User: My target is the NADH:ubiquinone oxidoreductase intermediate-associated protein 30 domain-containing protein from Caenispirillum salinarum: MLITDVATGEGLVPAGQWYVATDQVMGGVSEGGAVVEHVEGRAALRLTGEVSSANNGGFLLLGCRFGREVDASGFSGLEVDVRGLGGGYVLSLRTADLSRPWQSYRAPLQAGDGAWHRLPVPFSAFTPNKTDARLDPARLMRLAIVATEKDAPADVALSRIAFID

The starting design is a 73-residue minibinder: MLTEEEKKALEWMKRESIEYAKRNGLKPKGVNEGFKILAEKNLLDELLEEVKNKSDFAKLFEEIVDKYDINFD

This is the structural model for those sequences.
Amino acid sequence: MLITDVATGEGLVPAGQWYVATDQVMGGVSEGGAVVEHVEGRAALRLTGEVSSANNGGFLLLGCRFGREVDASGFSGLEVDVRGLGGGYVLSLRTADLSRPWQSYRAPLQAGDGAWHRLPVPFSAFTPNKTDARLDPARLMRLAIVATEKDAPADVALSRIAFID
Amino acid sequence: MLTEEEKKALEWMKRESIEYAKRNGLKPKGVNEGFKILAEKNLLDELLEEVKNKSDFAKLFEEIVDKYDINFD
Repeated sequence: MLITDVATGEGLVPAGQWYVATDQVMGGVSEGGAVVEHVEGRAALRLTGEVSSANNGGFLLLGCRFGREVDASGFSGLEVDVRGLGGGYVLSLRTADLSRPWQSYRAPLQAGDGAWHRLPVPFSAFTPNKTDARLDPARLMRLAIVATEKDAPADVALSRIAFID
Repeated sequence: MLTEEEKKALEWMKRESIEYAKRNGLKPKGVNEGFKILAEKNLLDELLEEVKNKSDFAKLFEEIVDKYDINFD
């Protein structure tokens, strides 16, 4: 089930509906933005910026909201076509059963070597973040790529993301 | 991008989080560290339950965290 394909414009969420969030809303000083452009020959949604730990900040993300509960329980995980520089990238999922808005599930995204990769990220690779609840792939609400390596540049490009068997 | 009401709610919750952390023997070092320390210790939910009837800002804080995709890393 296709979530986003930047080149075709197909999927649940168009590339233009993805958003950038930073710690600036909380007084942090991380900076970032996203553009759709060609990156090493692929149409991609590219997040660039600087992750700063100053003022107890330290996040920059590229996110999307599904606008409804998405049942992905028939799939084994995500497949992500991604290219980036640096470390500390994670995928973040949020579900409708989470009791607090700061809770999520996270999986490592090995995207930092400057090459395009098609990465399988199984639901079993997601671990609870600020919750003890197990991931329920039947009730997905939101997805993000989060740049978590503090005091470092972020540069990550997404060309396609889908749920896979 | 924050509204004036959203700014007031965040500032109020920042002060409440610092005071709650101190009452629990913790040592927050900055304006945002109250939330971060409480989240790491699984105390942020307890803070919200304590303050939910003190001000509408407690309710607005949850809405702000959701709206702006705030992370307490």

How does it sit on the target?

Reply: The binder's third and fourth helices meet the target loop carrying Arg100, Pro101 and Trp102, offering acidic side chains to the arginine and hydrophobic ones to the rings. Its first two helices touch target Met26, while its tail reaches target strand residues Tyr19, Phe59, Leu61 and Arg106. All structures and binding changes here are computed rather than measured.

User: Taking that as the parent sequence, will the target be bound less tightly after the binder edits F61R, D66L, F72I and D73I?

Reply: Yes, far less tightly, by prediction. In the parent, Asp66 forms salt bridges with target Arg94 and Arg142, and Asp73 with target Arg106. Binder Phe72 rests on target Trp102, which binder Phe61 grazes. The variant has no reliable placement. Losing the acids may matter, but no edit can be singled out.

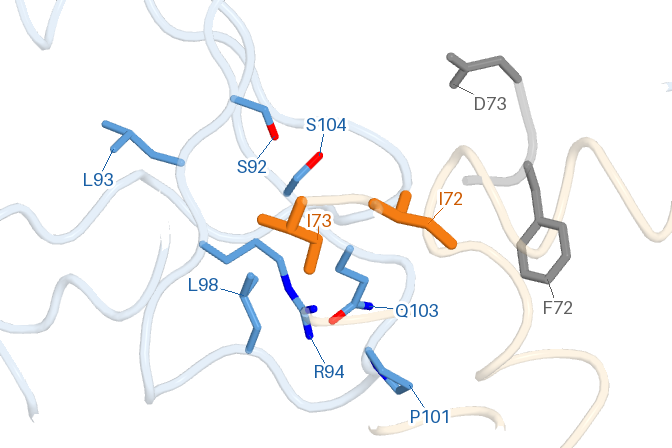
D73I and F72I overlaid on the parent's pose near target Arg94, Pro101 and Gln103, with old side chains gray, new ones orange and target residues blue. In every panel, a dashed line is a polar contact in that particular model; a bond that most other predictions lack is treated as absent in the text.

User: Summarise the binding consequence of the L48R variant.

Reply: Greatly reduced predicted binding. Leu48, on the binder's third helix, lies against target Arg100 and Trp102, and with arginine there no convincing complex emerges. The likely problem is trading a hydrophobic contact for a positive charge beside another positive charge.

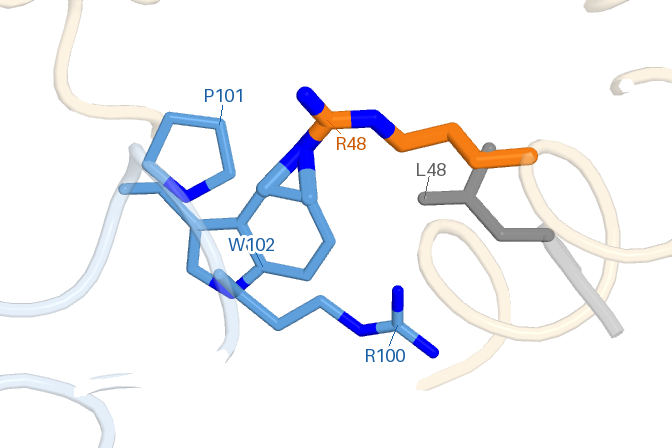
L48R beside target Arg100, Pro101 and Trp102.

User: Is D66S a gain-of-affinity substitution?

Reply: No, it sharply reduces predicted affinity. Serine at this fourth-helix position hydrogen-bonds to target Arg142, but loses aspartate's salt bridges to target Arg94 and Arg142 and its backbone hydrogen bond to target Arg65. Binder Lys14 and Asn32 also lose bonds to the target backbone. This suggests that polarity cannot stand in for charge here.

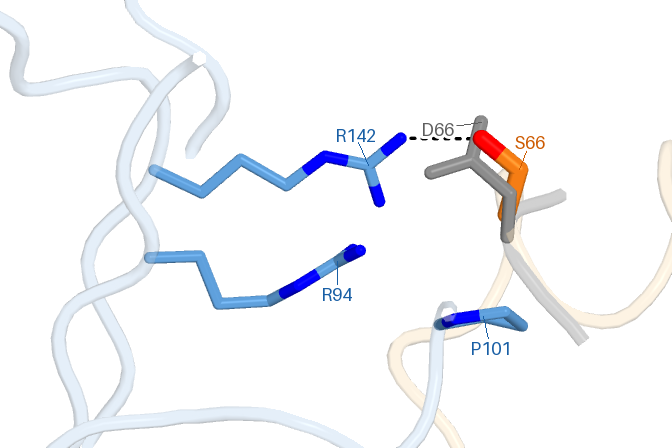
D66S with target Arg94, Pro101 and Arg142.

User: Determine whether binding rises after E49D.

Reply: No, predicted binding stays about flat. Either acid on the third helix pairs with target Arg100, so the shorter reach appears sufficient. Binder Asp73 loses its backbone hydrogen bond to target Lys150 at little apparent cost. The parent sequence keeps Glu49.

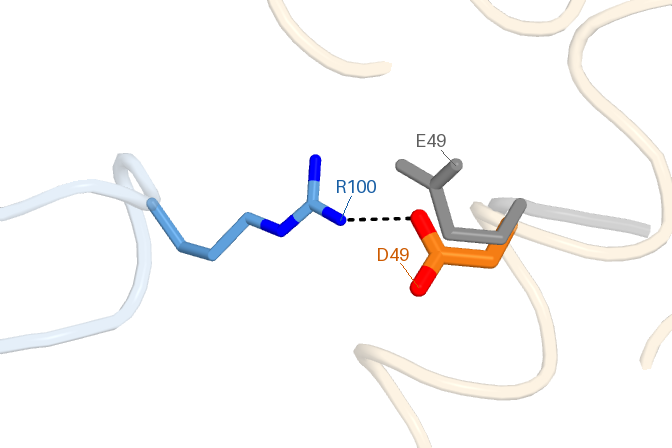
E49D next to target Arg100.

User: I70V: good idea or bad idea for binding?

Reply: Neither, really. Modelled binding holds steady. In the binder's tail, Ile70 touches target Val25 and Met26, while the smaller valine keeps only Met26. Binder Lys14 also loses its hydrogen bond to that methionine's backbone. The trim seems tolerated but is not carried forward.

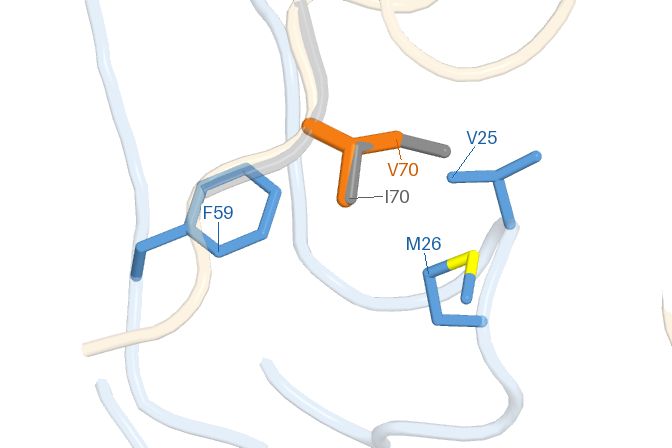
I70V among target Val25, Met26 and Phe59.

User: Will the target be bound less tightly after D45R?

Reply: Yes, the prediction is for looser binding. Asp45, on the binder's third helix, forms a salt bridge with target Arg100. The new arginine still lies against that residue, but replacing an opposite charge with a like one probably explains the decline.

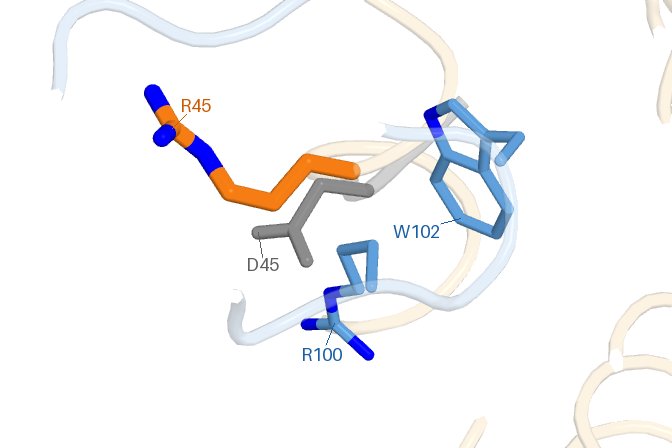
D45R with target Arg100 and Trp102.

User: Summarise what L44F does to binding.

Reply: Reduced binding is predicted. Leucine and phenylalanine at this third-helix position both contact target Trp102, so the contacts alone do not explain it. The larger, more rigid ring may fit less comfortably.

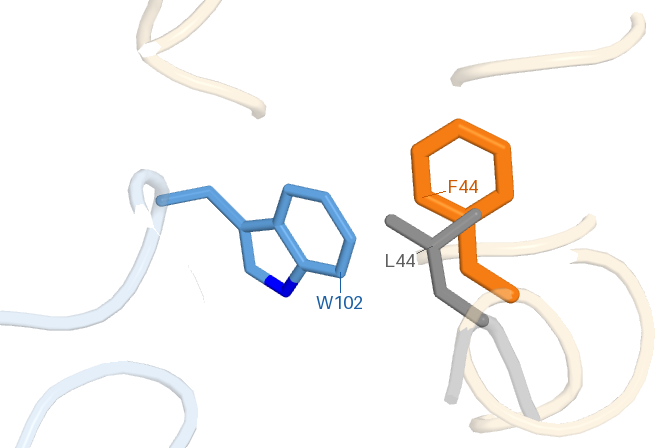
L44F beside target Trp102.

User: Do K14R, F35E, F61H and F72I together give a gain in affinity?

Reply: No, they greatly reduce computed affinity. In the parent, Lys14 hydrogen-bonds to the backbone of target Met26, and binder Phe35 nestles against that residue. Binder Phe72 and, marginally, Phe61 touch target Trp102. The variant cannot be placed with confidence. Removing so much aromatic surface could disturb both patches or the binder's own fold.

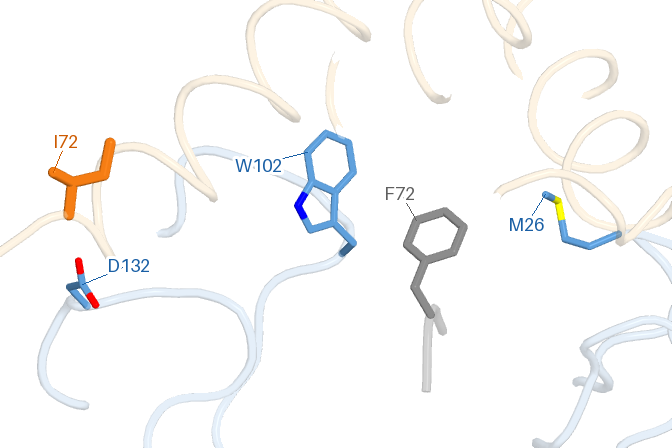
F72I overlaid on the parent's pose, with target Met26, Trp102 and Asp132.

User: Determine whether binding rises after D69P.

Reply: No, it falls steeply in the prediction. Asp69, at the start of the binder's tail, hydrogen-bonds to target Tyr19, lies against that residue and target Leu61, and pairs with target Arg142. The variant has no dependable binding arrangement, plausibly because proline lacks the carboxylate and restricts the backbone.

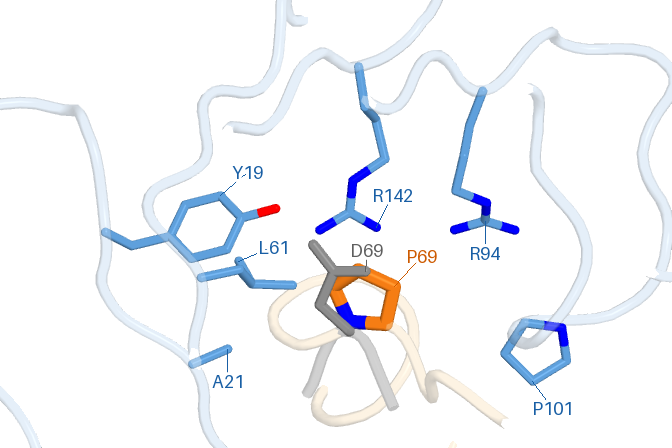
D69P near target Tyr19, Leu61, Arg94 and Arg142.

User: And N42M, good or bad for binding?

Reply: Good, predicted affinity rises. Asn42, in the loop before the binder's third helix, has no lasting target contact, whereas methionine reaches target Lys130, Thr131 and Asp132. Its long, flexible, nonpolar side chain probably buries additional surface, outweighing the loss of binder Asp66's salt bridge to target Arg94. This variant becomes the parent sequence.

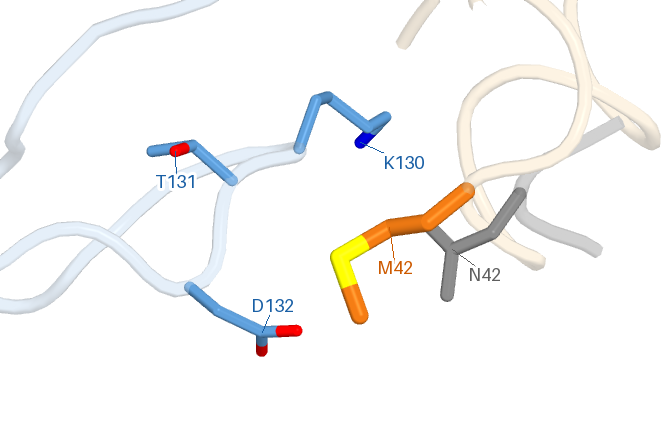
N42M with target Lys130, Thr131 and Asp132.

User: Will the target be bound less tightly after D69E?

Reply: Yes, much weaker binding is expected. In the new parent, Asp69 still contacts target Tyr19 and Leu61, and its salt bridge now goes to target Arg94. Glutamate preserves the charge, yet yields no trustworthy complex. The site therefore seems to depend on aspartate's length and geometry.

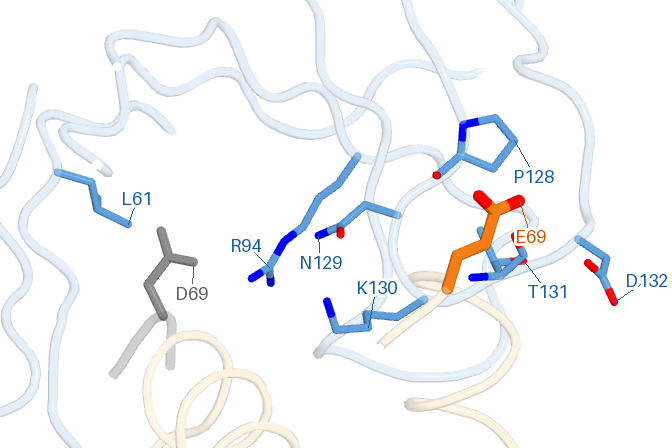
D69E overlaid on the parent's pose, with target Leu61, Arg94 and Pro128 through Asp132.

User: Summarise the binding consequence of combining N32A, E33A, V65I and K67E.

Reply: Greatly reduced binding, as modelled. The parent's Asn32 hydrogen-bonds to the backbone of target Asn55, and its Glu33 brushes target Asn56. On its fourth helix, Val65 sits against target Pro101 and Trp102, and the Lys67 backbone bonds to target Arg65. With the variant's placement uncertain, the contacts cannot show which edit matters.

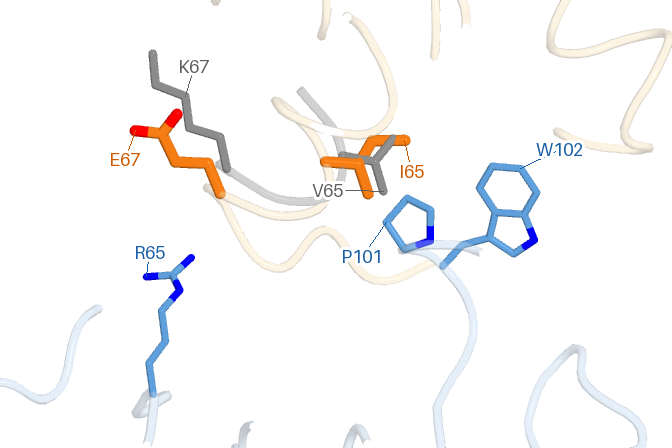
V65I and K67E near target Arg65, Pro101 and Trp102.

User: Is the set L2I, L44D, D69L and D73Q a gain for affinity?

Reply: No, predicted affinity is far lower. The parent's Leu2 and Leu44 touch target Val25 and Trp102, respectively, while its Asp69 and Asp73 pair with target Arg94 and Arg106. No clear binding mode remains. Losing binder Asp69 and putting charge against the tryptophan are both plausible causes, though neither is isolated here.

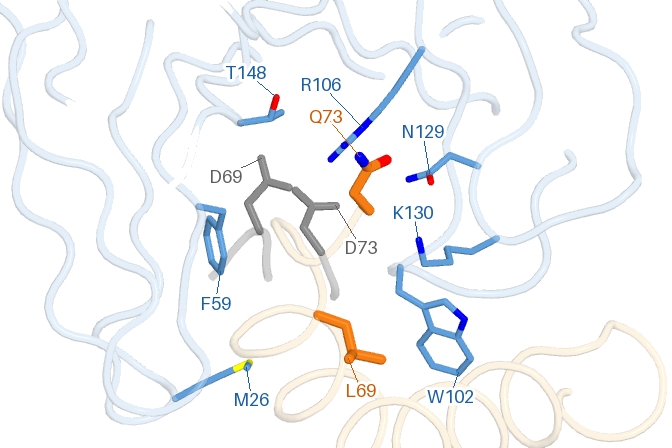
D69L and D73Q overlaid on the parent's pose, with target Phe59, Trp102 and Arg106.

User: Determine whether binding rises after L2Y, L44A, E49K and I70Q.

Reply: No, computed binding falls a long way. The parent's Leu2, Leu44 and Ile70 together cover target Val25, Met26, Phe59 and Trp102, and its Glu49 pairs with target Arg100. The variant has no reliable fit, perhaps because it alters hydrophobic packing and reverses a charge at once.

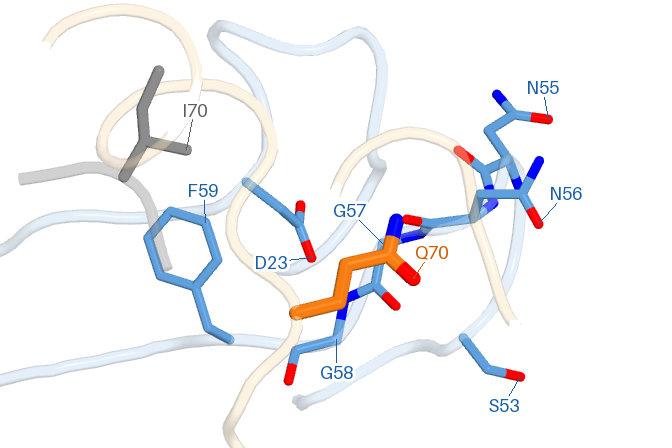
I70Q overlaid on the parent's pose, near target Asn55, Asn56 and Phe59.

User: E16K, L48V, N71Q and D73N: good idea or bad idea?

Reply: Good idea, affinity is predicted to rise. In the binder's tail, Gln71 keeps asparagine's contacts with target Phe59 and Arg106 and also reaches target Leu61. Binder Asn73 exchanges a salt bridge to target Arg106 and a backbone bond to target Lys150 for hydrogen bonds to that arginine and the backbone of target Gly58. Binder Val48 keeps target Trp102 but lets go of Arg100, and first-helix position 16 makes no persistent contact either way.

Elsewhere, binder Lys29 gains a backbone bond to target Asn56, binder Glu62 meets target Pro101, and target Arg94 switches from binder Asp69 back to Asp66. A better tail fit may contribute, but the credit belongs to the set, and all four edits enter the parent sequence.

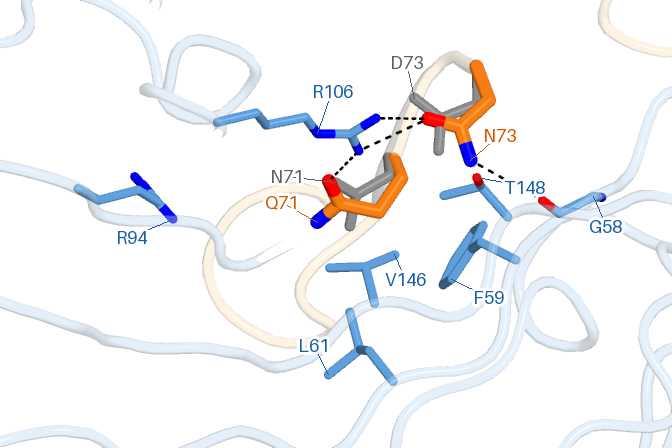
D73N and N71Q with target Gly58, Phe59, Leu61 and Arg106.

User: Will the target be bound less tightly after L2M, G30F, V65L and Q71S?

Reply: Yes, far less tightly in the model. The parent's Leu2 touches target Val25, its Gly30 skims target Asn56, and its Val65 meets target Pro101 and Trp102. Serine probably cannot span target Phe59, Leu61 and Arg106 as binder Gln71 does, and replacing glycine may strain its loop. Without a credible complex for the variant, these remain guesses.

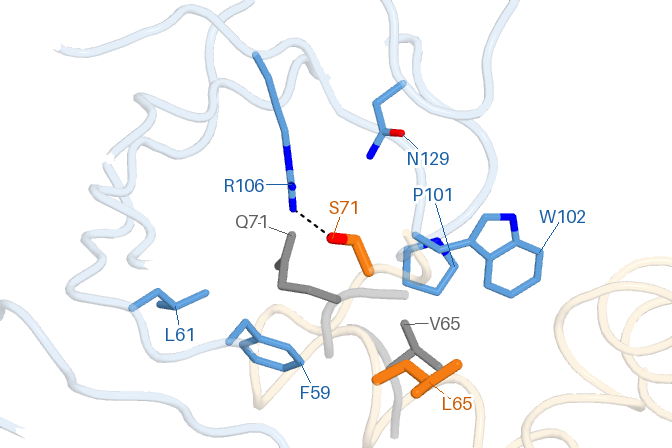
Q71S and V65L near target Phe59, Leu61, Pro101, Trp102 and Arg106.

User: Summarise the effect of A39Q, L44I, E62T and Q71W on binding.

Reply: Much weaker predicted binding. Binder Trp71 spreads over target Phe59, Ser92, Arg106, Val146 and Thr148, but lacks glutamine's hydrogen bond to the arginine and its contact with target Leu61. Binder Thr62 keeps target Pro101 while losing the salt bridge to target Arg100. Binder Ile44 still meets target Trp102, and position 39 swaps packing for a backbone bond to target Lys130. Among other shifts, binder Met42 loses target Thr131. Broader contact apparently does not repay these losses, though the edits' shares are unknown.

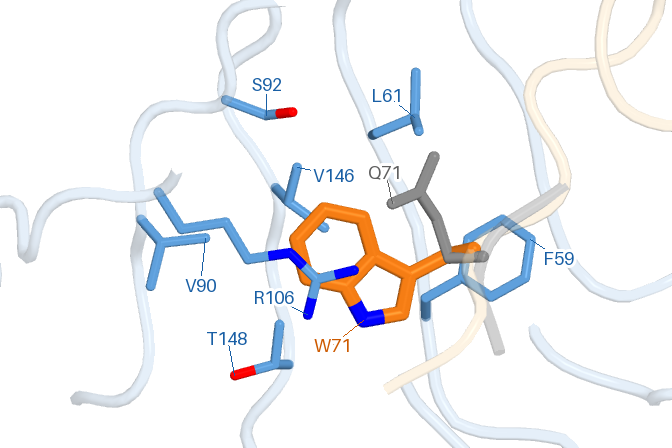
Q71W among target Phe59, Ser92, Arg106, Val146 and Thr148.

User: Are E49Q, E62R, K67E and D69E a gain-of-affinity combination?

Reply: No, modelled affinity drops heavily. The parent's Glu49 and Glu62 both pair with target Arg100, its Lys67 backbone bonds to target Arg65, and its Asp69 meets target Tyr19 and Leu61. The variant finds no convincing position. D69E was already very damaging alone, and removing the arginine's acidic partners may add to that.

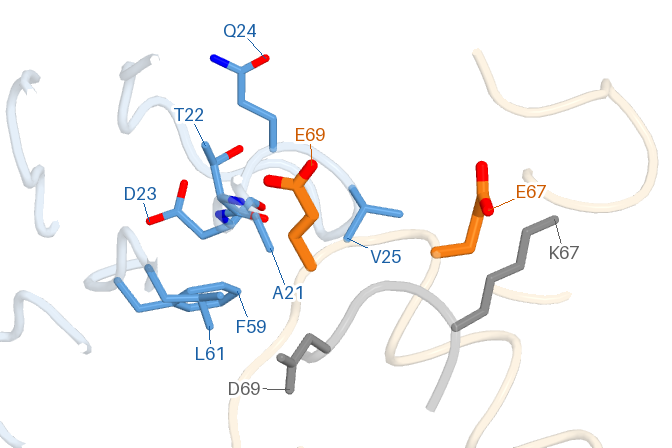
D69E and K67E overlaid on the parent's pose, with target Ala21 through Val25, Phe59 and Leu61.

User: Determine whether binding rises after E40N.

Reply: No, it is predicted to stay about level. Glu40, on the binder's second helix, only grazes target Lys130, while asparagine hydrogen-bonds to it. That bond may simply offset the lost charge attraction. The parent sequence is unchanged.

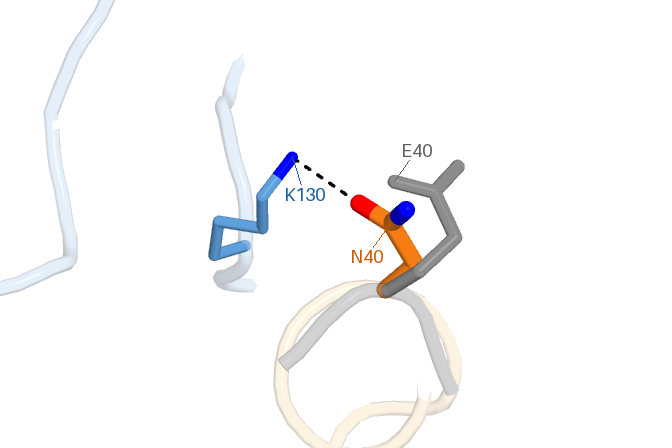
E40N beside target Lys130.

User: Which design comes out best overall?

Reply: The one carrying E16K, N42M, L48V, N71Q and D73N: MLTEEEKKALEWMKRKSIEYAKRNGLKPKGVNEGFKILAEKMLLDELVEEVKNKSDFAKLFEEIVDKYDIQFN

It is predicted to bind far better than the start, and its interface is modelled with confidence.

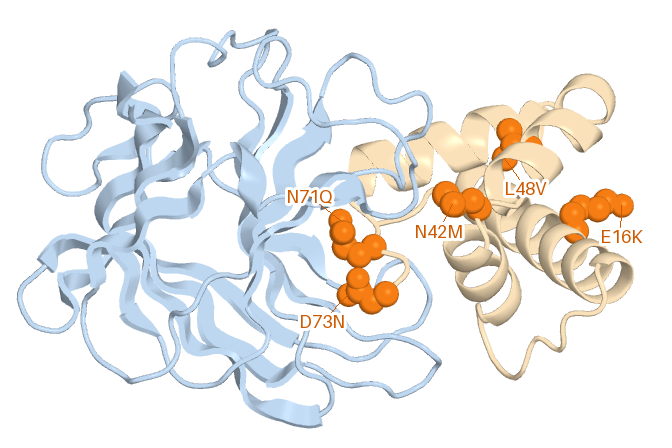
The whole final complex, with the target pale blue, the binder pale orange and side chains that differ from the start as orange spheres.

User: What does this target want from a binder?

Reply: The predictions favor acids facing several of its arginines: binder Asp66 for target Arg94 and Arg142, and binder Asp45, Glu49 and Glu62 around target Arg100. Position 49 accepts either acid, whereas position 69, against target Tyr19 and Leu61, appears to need aspartate specifically. At target Arg106, neutral hydrogen-bonding partners serve in the best design, as binder Gln71 and Asn73.

They also favor well-fitted hydrophobic contacts. Binder Leu44, Val48, Phe61, Val65 and Phe72 surround target Trp102, and binder Leu10, Phe35 and Ile70 cover target Met26. Methionine at binder position 42 extends the interface to target Lys130 through Asp132, the only gain traced to a single edit.

The predictions argue against putting positive charge beside target Arg100, replacing binder Asp66 or Asp69, and enlarging binder Leu44 to phenylalanine. Removing the binder's interface phenylalanines or placing serine or tryptophan at position 71 also looks risky, though that evidence comes only from combined edits.